# Side-chain changes in a nanobody against a Bradyrhizobium DUF309 protein

The starting design is a nanobody set against a helical surface of a DUF309 domain-containing protein from Bradyrhizobium. Every structure here is predicted, and every binding outcome is inferred from those structures without measurement.

Target sequence: MEGLRGPLPHLRYGLALNDRGYFWESQEVLEAVWAAAPQGGRERILLRACIQIANANLRLRMQKAHSAARLFGDALGELRSLTSRKAAPAGDGFVESFPIPALTALLQAKLGRPQLSKADWIAISAIVRS

Starting nanobody: QVQLVESGGGLVQAGGSLRLSCAASRRTSGILTIAWFRQAPGKEREFVAKIYEKGNTTTYGDSVKGRFTISRDKGKNTVYLQMDSLKPEDTAVYYCAAFVLYEVGGEDRVARYWGQGTQVTVSS

Folding the sequences together gives this model.
Amino acid sequence: MEGLRGPLPHLRYGLALNDRGYFWESQEVLEAVWAAAPQGGRERILLRACIQIANANLRLRMQKAHSAARLFGDALGELRSLTSRKAAPAGDGFVESFPIPALTALLQAKLGRPQLSKADWIAISAIVRS
Amino acid sequence: QVQLVESGGGLVQAGGSLRLSCAASRRTSGILTIAWFRQAPGKEREFVAKIYEKGNTTTYGDSVKGRFTISRDKGKNTVYLQMDSLKPEDTAVYYCAAFVLYEVGGEDRVARYWGQGTQVTVSS
Repeated sequence: MEGLRGPLPHLRYGLALNDRGYFWESQEVLEAVWAAAPQGGRERILLRACIQIANANLRLRMQKAHSAARLFGDALGELRSLTSRKAAPAGDGFVESFPIPALTALLQAKLGRPQLSKADWIAISAIVRS
Repeated sequence: QVQLVESGGGLVQAGGSLRLSCAASRRTSGILTIAWFRQAPGKEREFVAKIYEKGNTTTYGDSVKGRFTISRDKGKNTVYLQMDSLKPEDTAVYYCAAFVLYEVGGEDRVARYWGQGTQVTVSS
């Protein structure tokens, strides 16, 4: 039985995978959610930021701090572009309820460190639930 | 339980073309993506292309972008990889993979399923 149609039915699971340390799987689920989202919408921008964070977390685990910092920077840029965009006419309820300022501040804090380490990965689902 | 069967591999001259097919032996409602990977002797498995179940979005590995095209047959669980402008470095075993999300006991789970692979050999 297919579940009720929400705008993005696997979003929470994709974010939870990231927070459980399954960064590769989180990217795969979140990319599928991204592909199903309306083109040109704020949903795709937010999802790309989340995907970039999951990818950066994987890079930190692989001790590729420079790549991770670049991806965090890309995610920060995506989130900043959301604050300059109007809501999509079709509605983007999860974007409006998403704690964009909190995630933005966390990314800024990580990028302010002289060097990232494995411990600097970002949990996304915990931010959303709080 | 998804079984994937690749076909269409073979020997081809450099500059030539091949089309690979990936057919699921059963329909599965939980497939999120179908992808192609390849592995040359002595090398790590490399991502080639993927197509998302929903929408028309495709992504490609850098080494094949512009030469390979992934597509699917509407109404069937068959995905194709059109390979044009083939080079000797494209020689590899090509694997189809399905990334599947399913429910067990009310909990979401993910799994990846692989085909057996099909050999592509590009001679110079």

Numbering runs sequentially along each chain and follows no antibody scheme. The nanobody's CDR1 rests Leu32 on target Val29 and Ala32. In CDR2, Lys50 forms salt bridges with target Glu28 and Glu31, while Tyr52 hydrogen-bonds to Glu31 and lies against Glu31, Ala32 and Ala35. Lys54 meets target Ala36, and Thr57 meets Trp34.

In CDR3, Phe99 covers target Glu28 and Val29. Leu101, Asp108 and Val110 gather around target Tyr13, with Leu101 also reaching His10 and Val110 reaching Glu25. Arg112 leans on target Trp24 and pairs with Glu28.

Each candidate is built on, and compared with, the best design so far, called the template. Changes always refer to the nanobody.

## Candidate 1: K50I + F99M

This pair brings a large predicted loss, and no reliable pose emerges. Isoleucine cannot replace Lys50's salt bridges to target Glu28 and Glu31, and methionine lacks the flat ring that Phe99 lays over Glu28 and Val29. Either could be responsible.

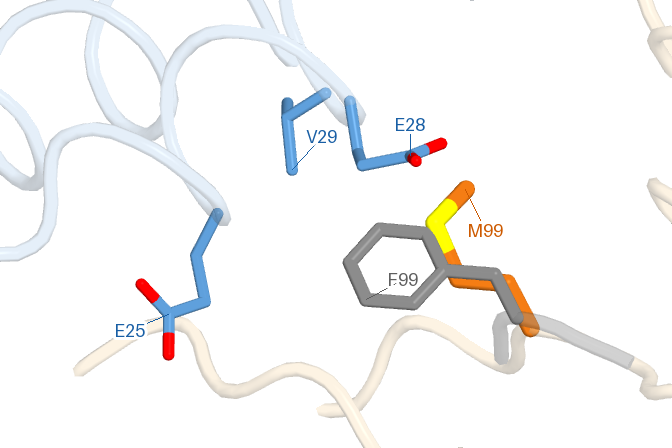
F99M overlaid on the template's pose near target Glu25, Glu28 and Val29, with the old side chain gray, the new one orange and target residues blue. Each close-up shows one of several predicted models, with close polar atoms joined by dashes; the text goes by what most predictions agree on, which may be fewer bonds.

## Candidate 2: L101I + D108Y

The candidate is predicted to bind much better. Ile101 keeps leucine's contacts with target His10 and Tyr13. Where Asp108 meets only Tyr13, Tyr108 spreads across Pro9, His10 and Tyr13, with a backbone hydrogen bond to Tyr13. An aromatic side chain plausibly suits these rings better than a small carboxylate, although the pairing leaves the credit unassigned. Both changes enter the template.

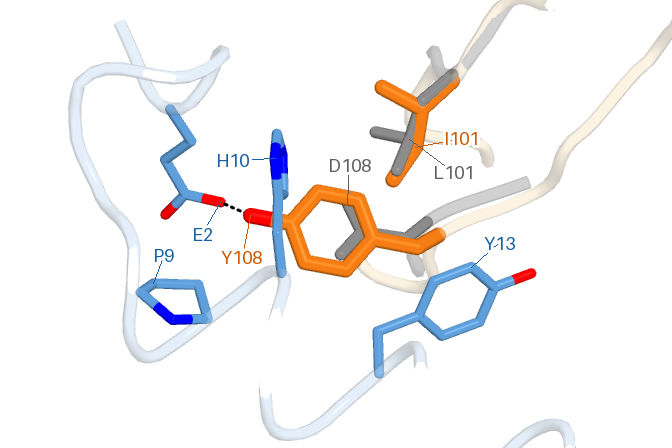
D108Y and L101I beside target Pro9, His10 and Tyr13.

## Candidate 3: K54D + Y108N

Predicted binding falls sharply. Asn108 retains the packing and backbone hydrogen bond with target Tyr13 but gives up Pro9 and His10. Asp54 only grazes Ala35, whereas Lys54 rests on Ala36. Nanobody Thr57 picks up Ala35, apparently too little to offset the reach lost by both shorter side chains.

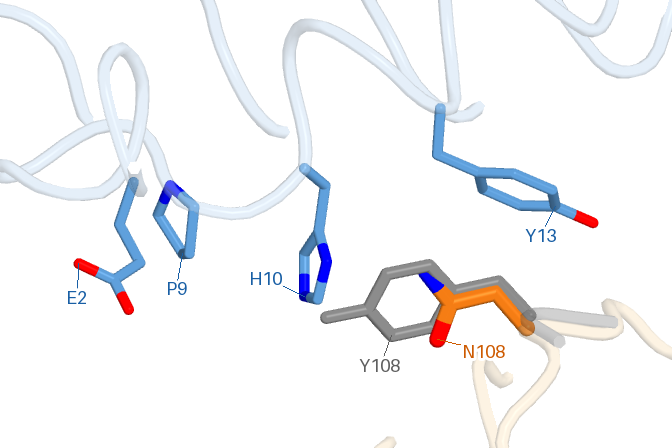
Y108N near target Pro9, His10 and Tyr13.

## Candidate 4: Y52H + K54R

Predicted binding is essentially unchanged, so the template stays. His52 still lies against target Glu31 and Ala35 but loses Ala32 and the hydrogen bond to Glu31. Arg54 keeps Ala36 and extends to Met1 and Leu4. The effects may cancel, or both may be small.

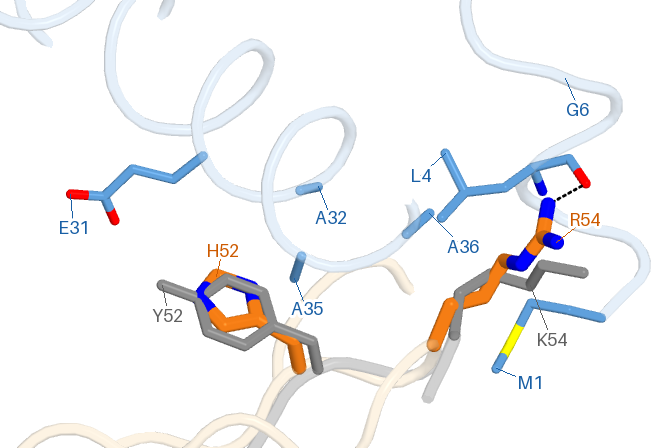
Y52H and K54R among target Met1, Leu4, Glu31, Ala32, Ala35 and Ala36.

## Candidate 5: T57P + I101V

These changes are predicted to impair binding severely, leaving the pose uncertain. Proline constrains the CDR2 backbone where Thr57 meets target Trp34. Valine shortens the side chain that spans His10 and Tyr13. Loop distortion and thinner packing are both possible causes.

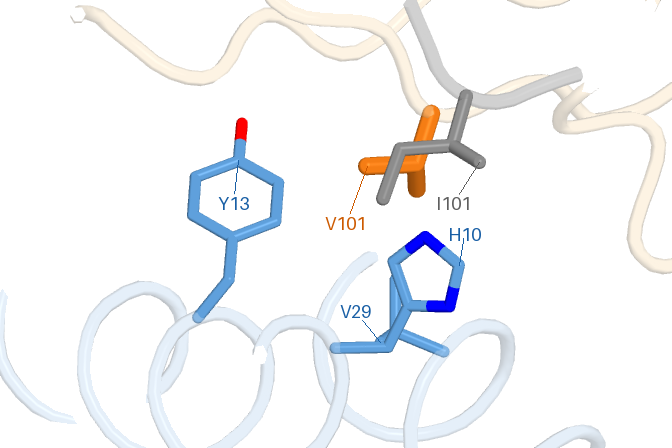
I101V beside target His10, Tyr13 and Val29.

## Candidate 6: Y52W + R109I

The result is a large predicted loss, with no dependable placement on the target. Tryptophan may be too bulky where Tyr52 fits against target Glu31, Ala32 and Ala35. Arg109 only brushes Tyr13, but replacing it could still alter the shape of CDR3.

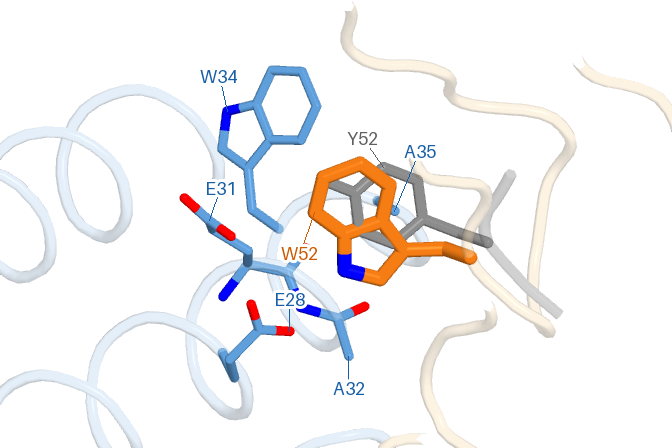
Y52W near target Glu28, Glu31, Ala32, Trp34 and Ala35.

## Candidate 7: Y52F + T57V

Together these give a predicted gain. Phe52 loses the hydrogen bond to target Glu31 yet keeps the packing on Glu31, Ala32 and Ala35. Val57 holds Trp34 and adds Ala35. Each change removes a hydroxyl while largely preserving shape, which likely suits this mostly nonpolar patch. Both are carried into the template.

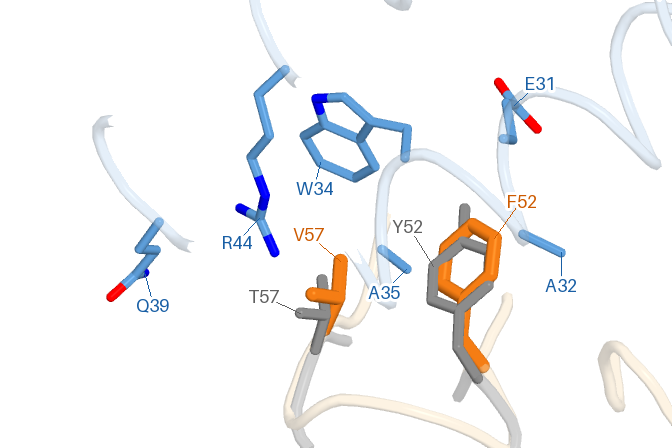
Y52F and T57V by target Glu31, Ala32, Trp34 and Ala35.

## Candidate 8: F99K + Y108G

This candidate is predicted to bind far worse and has no trustworthy pose. Lysine might seem a match for target Glu28, but it removes Phe99's ring from Glu28 and Val29. Glycine strips away the side chain covering His10 and Tyr13, and may also loosen CDR3.

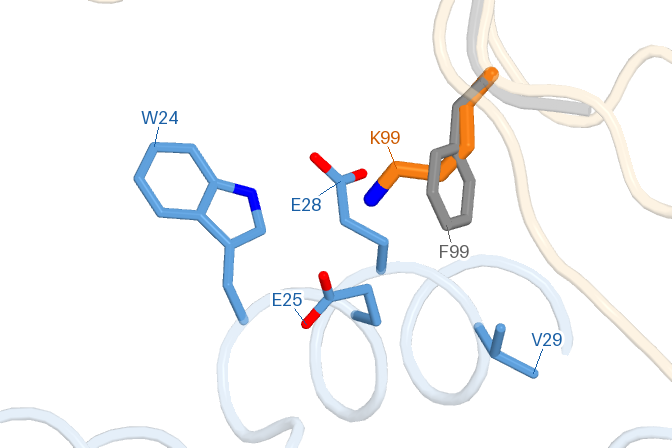
F99K overlaid on the template's pose near target Trp24, Glu25, Glu28 and Val29.

## Candidate 9: G55V + R109V

A large predicted loss follows. Gly55 scarcely reaches target Ala35, whereas Val55 sits against Ala35 and Ala36, and neighboring Lys54 loses Ala36. Val109, like arginine, only skims Tyr13. The contacts explain little here, though valine may strain a backbone shape that glycine permits.

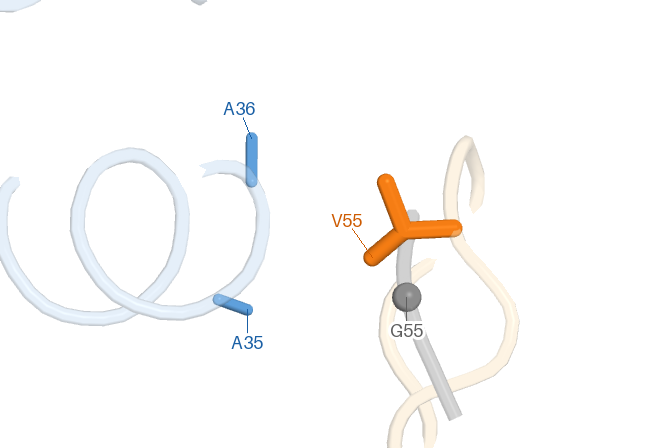
G55V next to target Ala35 and Ala36.

## Candidate 10: V110A + R112T

The pair is predicted to impair binding. Ala110 has a backbone hydrogen bond to target Tyr13 but loses valine's packing on Tyr13 and Glu25. Thr112 makes no lasting contact, so arginine's salt bridge to Glu28 disappears. Nanobody Ile101 gains Val29, which seems insufficient compensation.

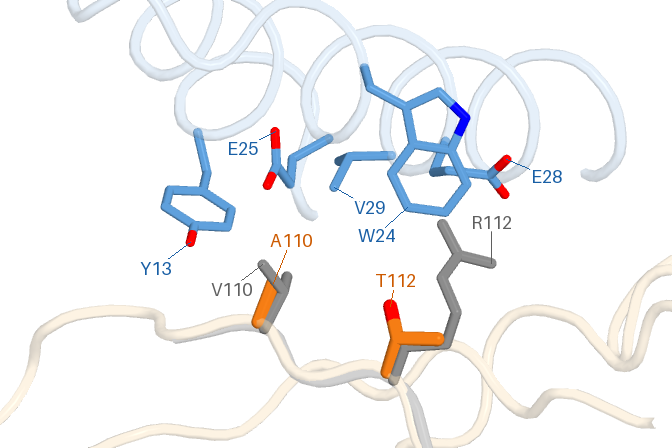
V110A and R112T near target Tyr13, Trp24, Glu25 and Glu28.

## Candidate 11: K50G + R112S

Binding is predicted to be much worse, and the pose cannot be assigned with confidence. The changes remove the positive charges that pair with target Glu28 and Glu31. Those acids probably need partners when the nanobody covers them.

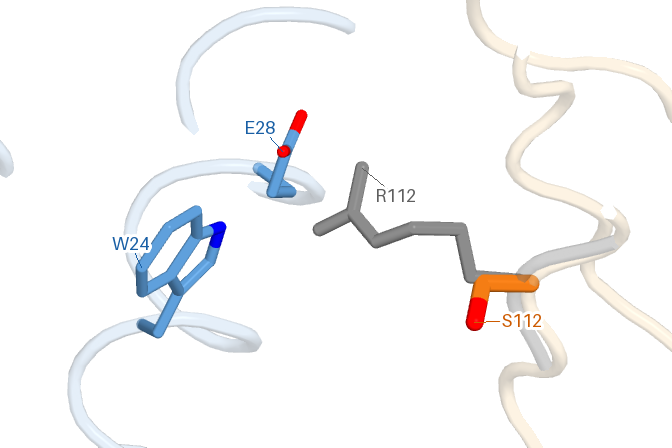
R112S overlaid on the template's pose beside target Trp24 and Glu28.

## Candidate 12: Y108W + V110L

Here the outcome is a predicted loss. Trp108 reproduces tyrosine's contacts with target His10 and Tyr13, including the backbone hydrogen bond. Leu110 keeps Tyr13 and Glu25 and adds Val29, while nanobody Phe99 loses Val29. The added bulk may simply displace existing packing.

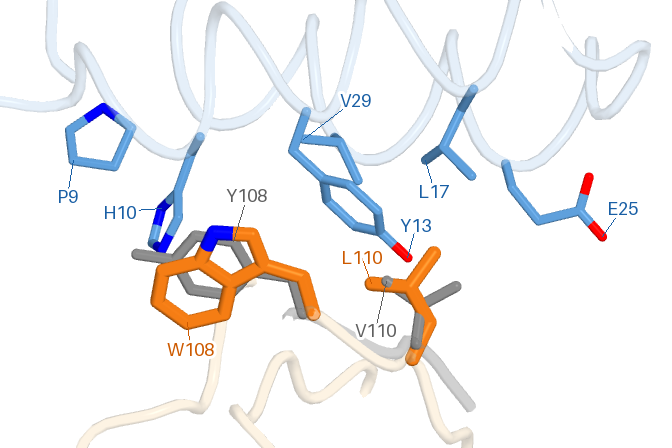
Y108W and V110L around target His10, Tyr13, Glu25 and Val29.

## Candidate 13: E103Y + V110A

Predicted binding drops steeply. Position 103 makes no stable target contact as glutamate or tyrosine. Ala110 loses target Glu25 and hardly meets Tyr13. Elsewhere, nanobody Ile101 reaches Leu4 and Lys50 loses its salt bridge to Glu28, suggesting a shifted interface. Both candidates containing V110A fare worse, but neither isolates it.

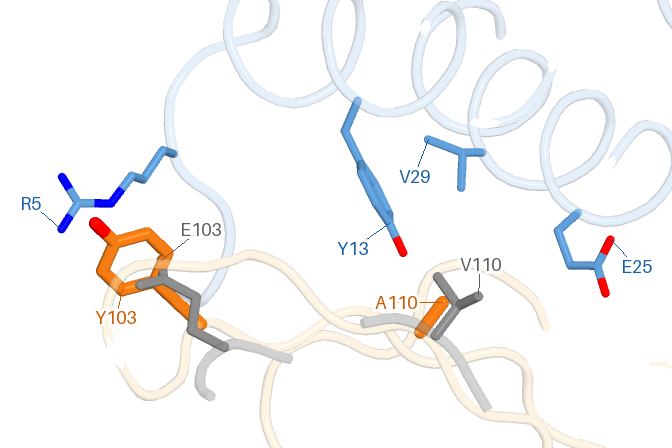
V110A and E103Y with target Arg5, Tyr13, Glu25 and Val29.

## Candidate 14: Y108A + V110T

The changes are predicted to impair binding greatly, and no convincing pose remains. Alanine removes the ring lying on target His10 and Tyr13. Threonine keeps valine's shape but puts a hydroxyl into the packing against Tyr13 and Glu25. Together they probably weaken the nonpolar cover around Tyr13.

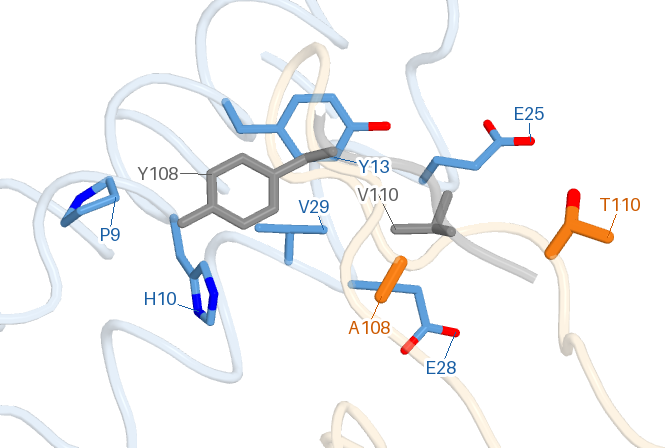
Y108A and V110T overlaid on the template's pose near target His10, Tyr13 and Glu25.

## Candidate 15: Y108L + V110M

This combination is predicted to bind much worse. Leu108 contacts target Pro9 and Tyr13 but loses His10 and the backbone hydrogen bond. Met110 forms its own backbone hydrogen bond to Tyr13, keeps the packing on Tyr13 and Glu25, and extends to Leu17. Greasy side chains alone seem unable to reproduce the fit of tyrosine and valine.

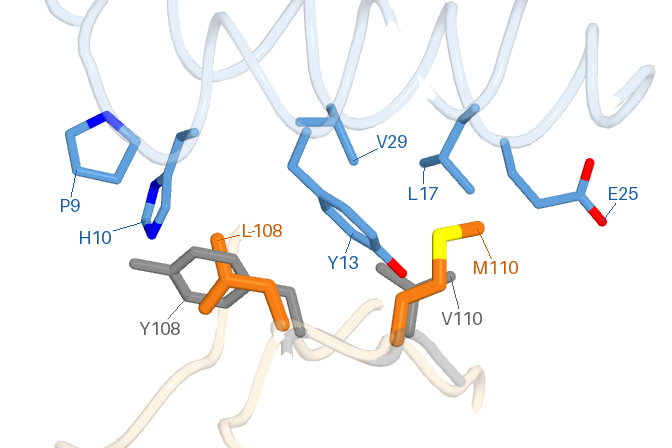
V110M and Y108L among target Pro9, His10, Tyr13, Leu17 and Glu25.

## Candidate 16: V57Y + I101L

The candidate shows a predicted loss. Tyr57 keeps target Trp34 and Ala35 and adds packing and a hydrogen bond with Arg44. Leu101, the starting residue, meets His10 and Tyr13 just as isoleucine does. The contacts do not account for the result.

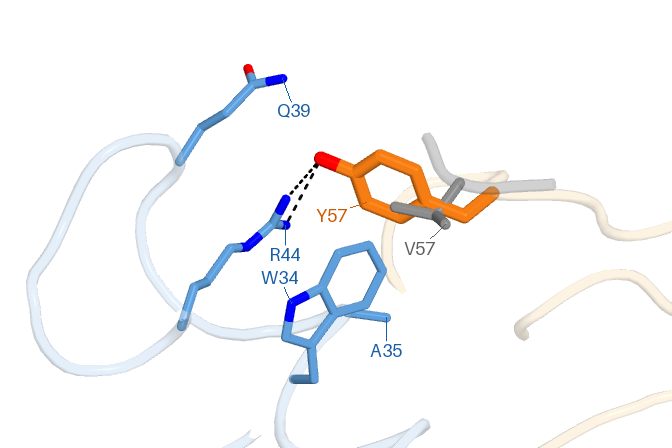
V57Y near target Trp34, Ala35, Gln39 and Arg44.

## The resulting design

Candidate 7 is the best overall, carrying Y52F + T57V + L101I + D108Y. It has a confidently modelled interface and is predicted to bind far better than the starting design.

Final nanobody: QVQLVESGGGLVQAGGSLRLSCAASRRTSGILTIAWFRQAPGKEREFVAKIFEKGNVTTYGDSVKGRFTISRDKGKNTVYLQMDSLKPEDTAVYYCAAFVIYEVGGEYRVARYWGQGTQVTVSS

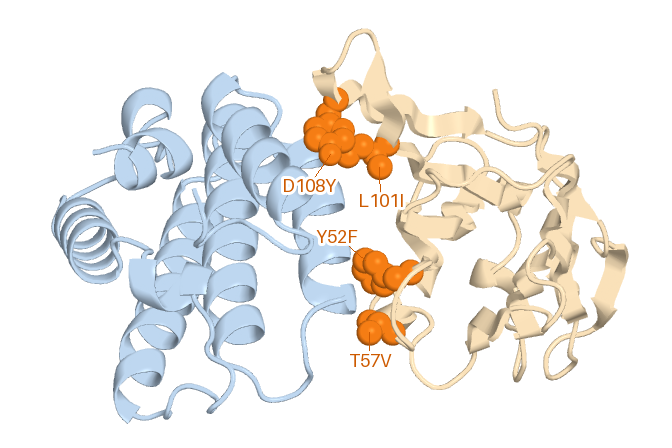
The whole final complex, with the target pale blue, the nanobody pale orange and side chains that differ from the start as orange spheres.

## What this target wants from a binder

The predictions favor positive charges against target Glu28 and Glu31, supplied by nanobody Lys50 and Arg112. Beside them, Phe99 covers target Glu28 and Val29, and Leu32, never varied, covers Val29 and Ala32.

Around target His10 and Tyr13, they favor tyrosine at nanobody position 108, accompanied by compact, branched nonpolar side chains, Ile101 and Val110. Every candidate that replaces Tyr108 or Val110 is predicted to bind worse, whether the substitutes are smaller or larger.

Along target Ala32, Trp34, Ala35 and Ala36, they favor nanobody Phe52 and Val57, with a long basic residue at 54. The hydrogen bond from position 52 to Glu31 appears dispensable.

The predictions argue against removing the paired charges or aromatic rings, placing proline at 57, replacing Gly55 with valine, or adding bulk merely to touch more of the target. Because every change comes with a partner, these preferences are inferences about individual positions.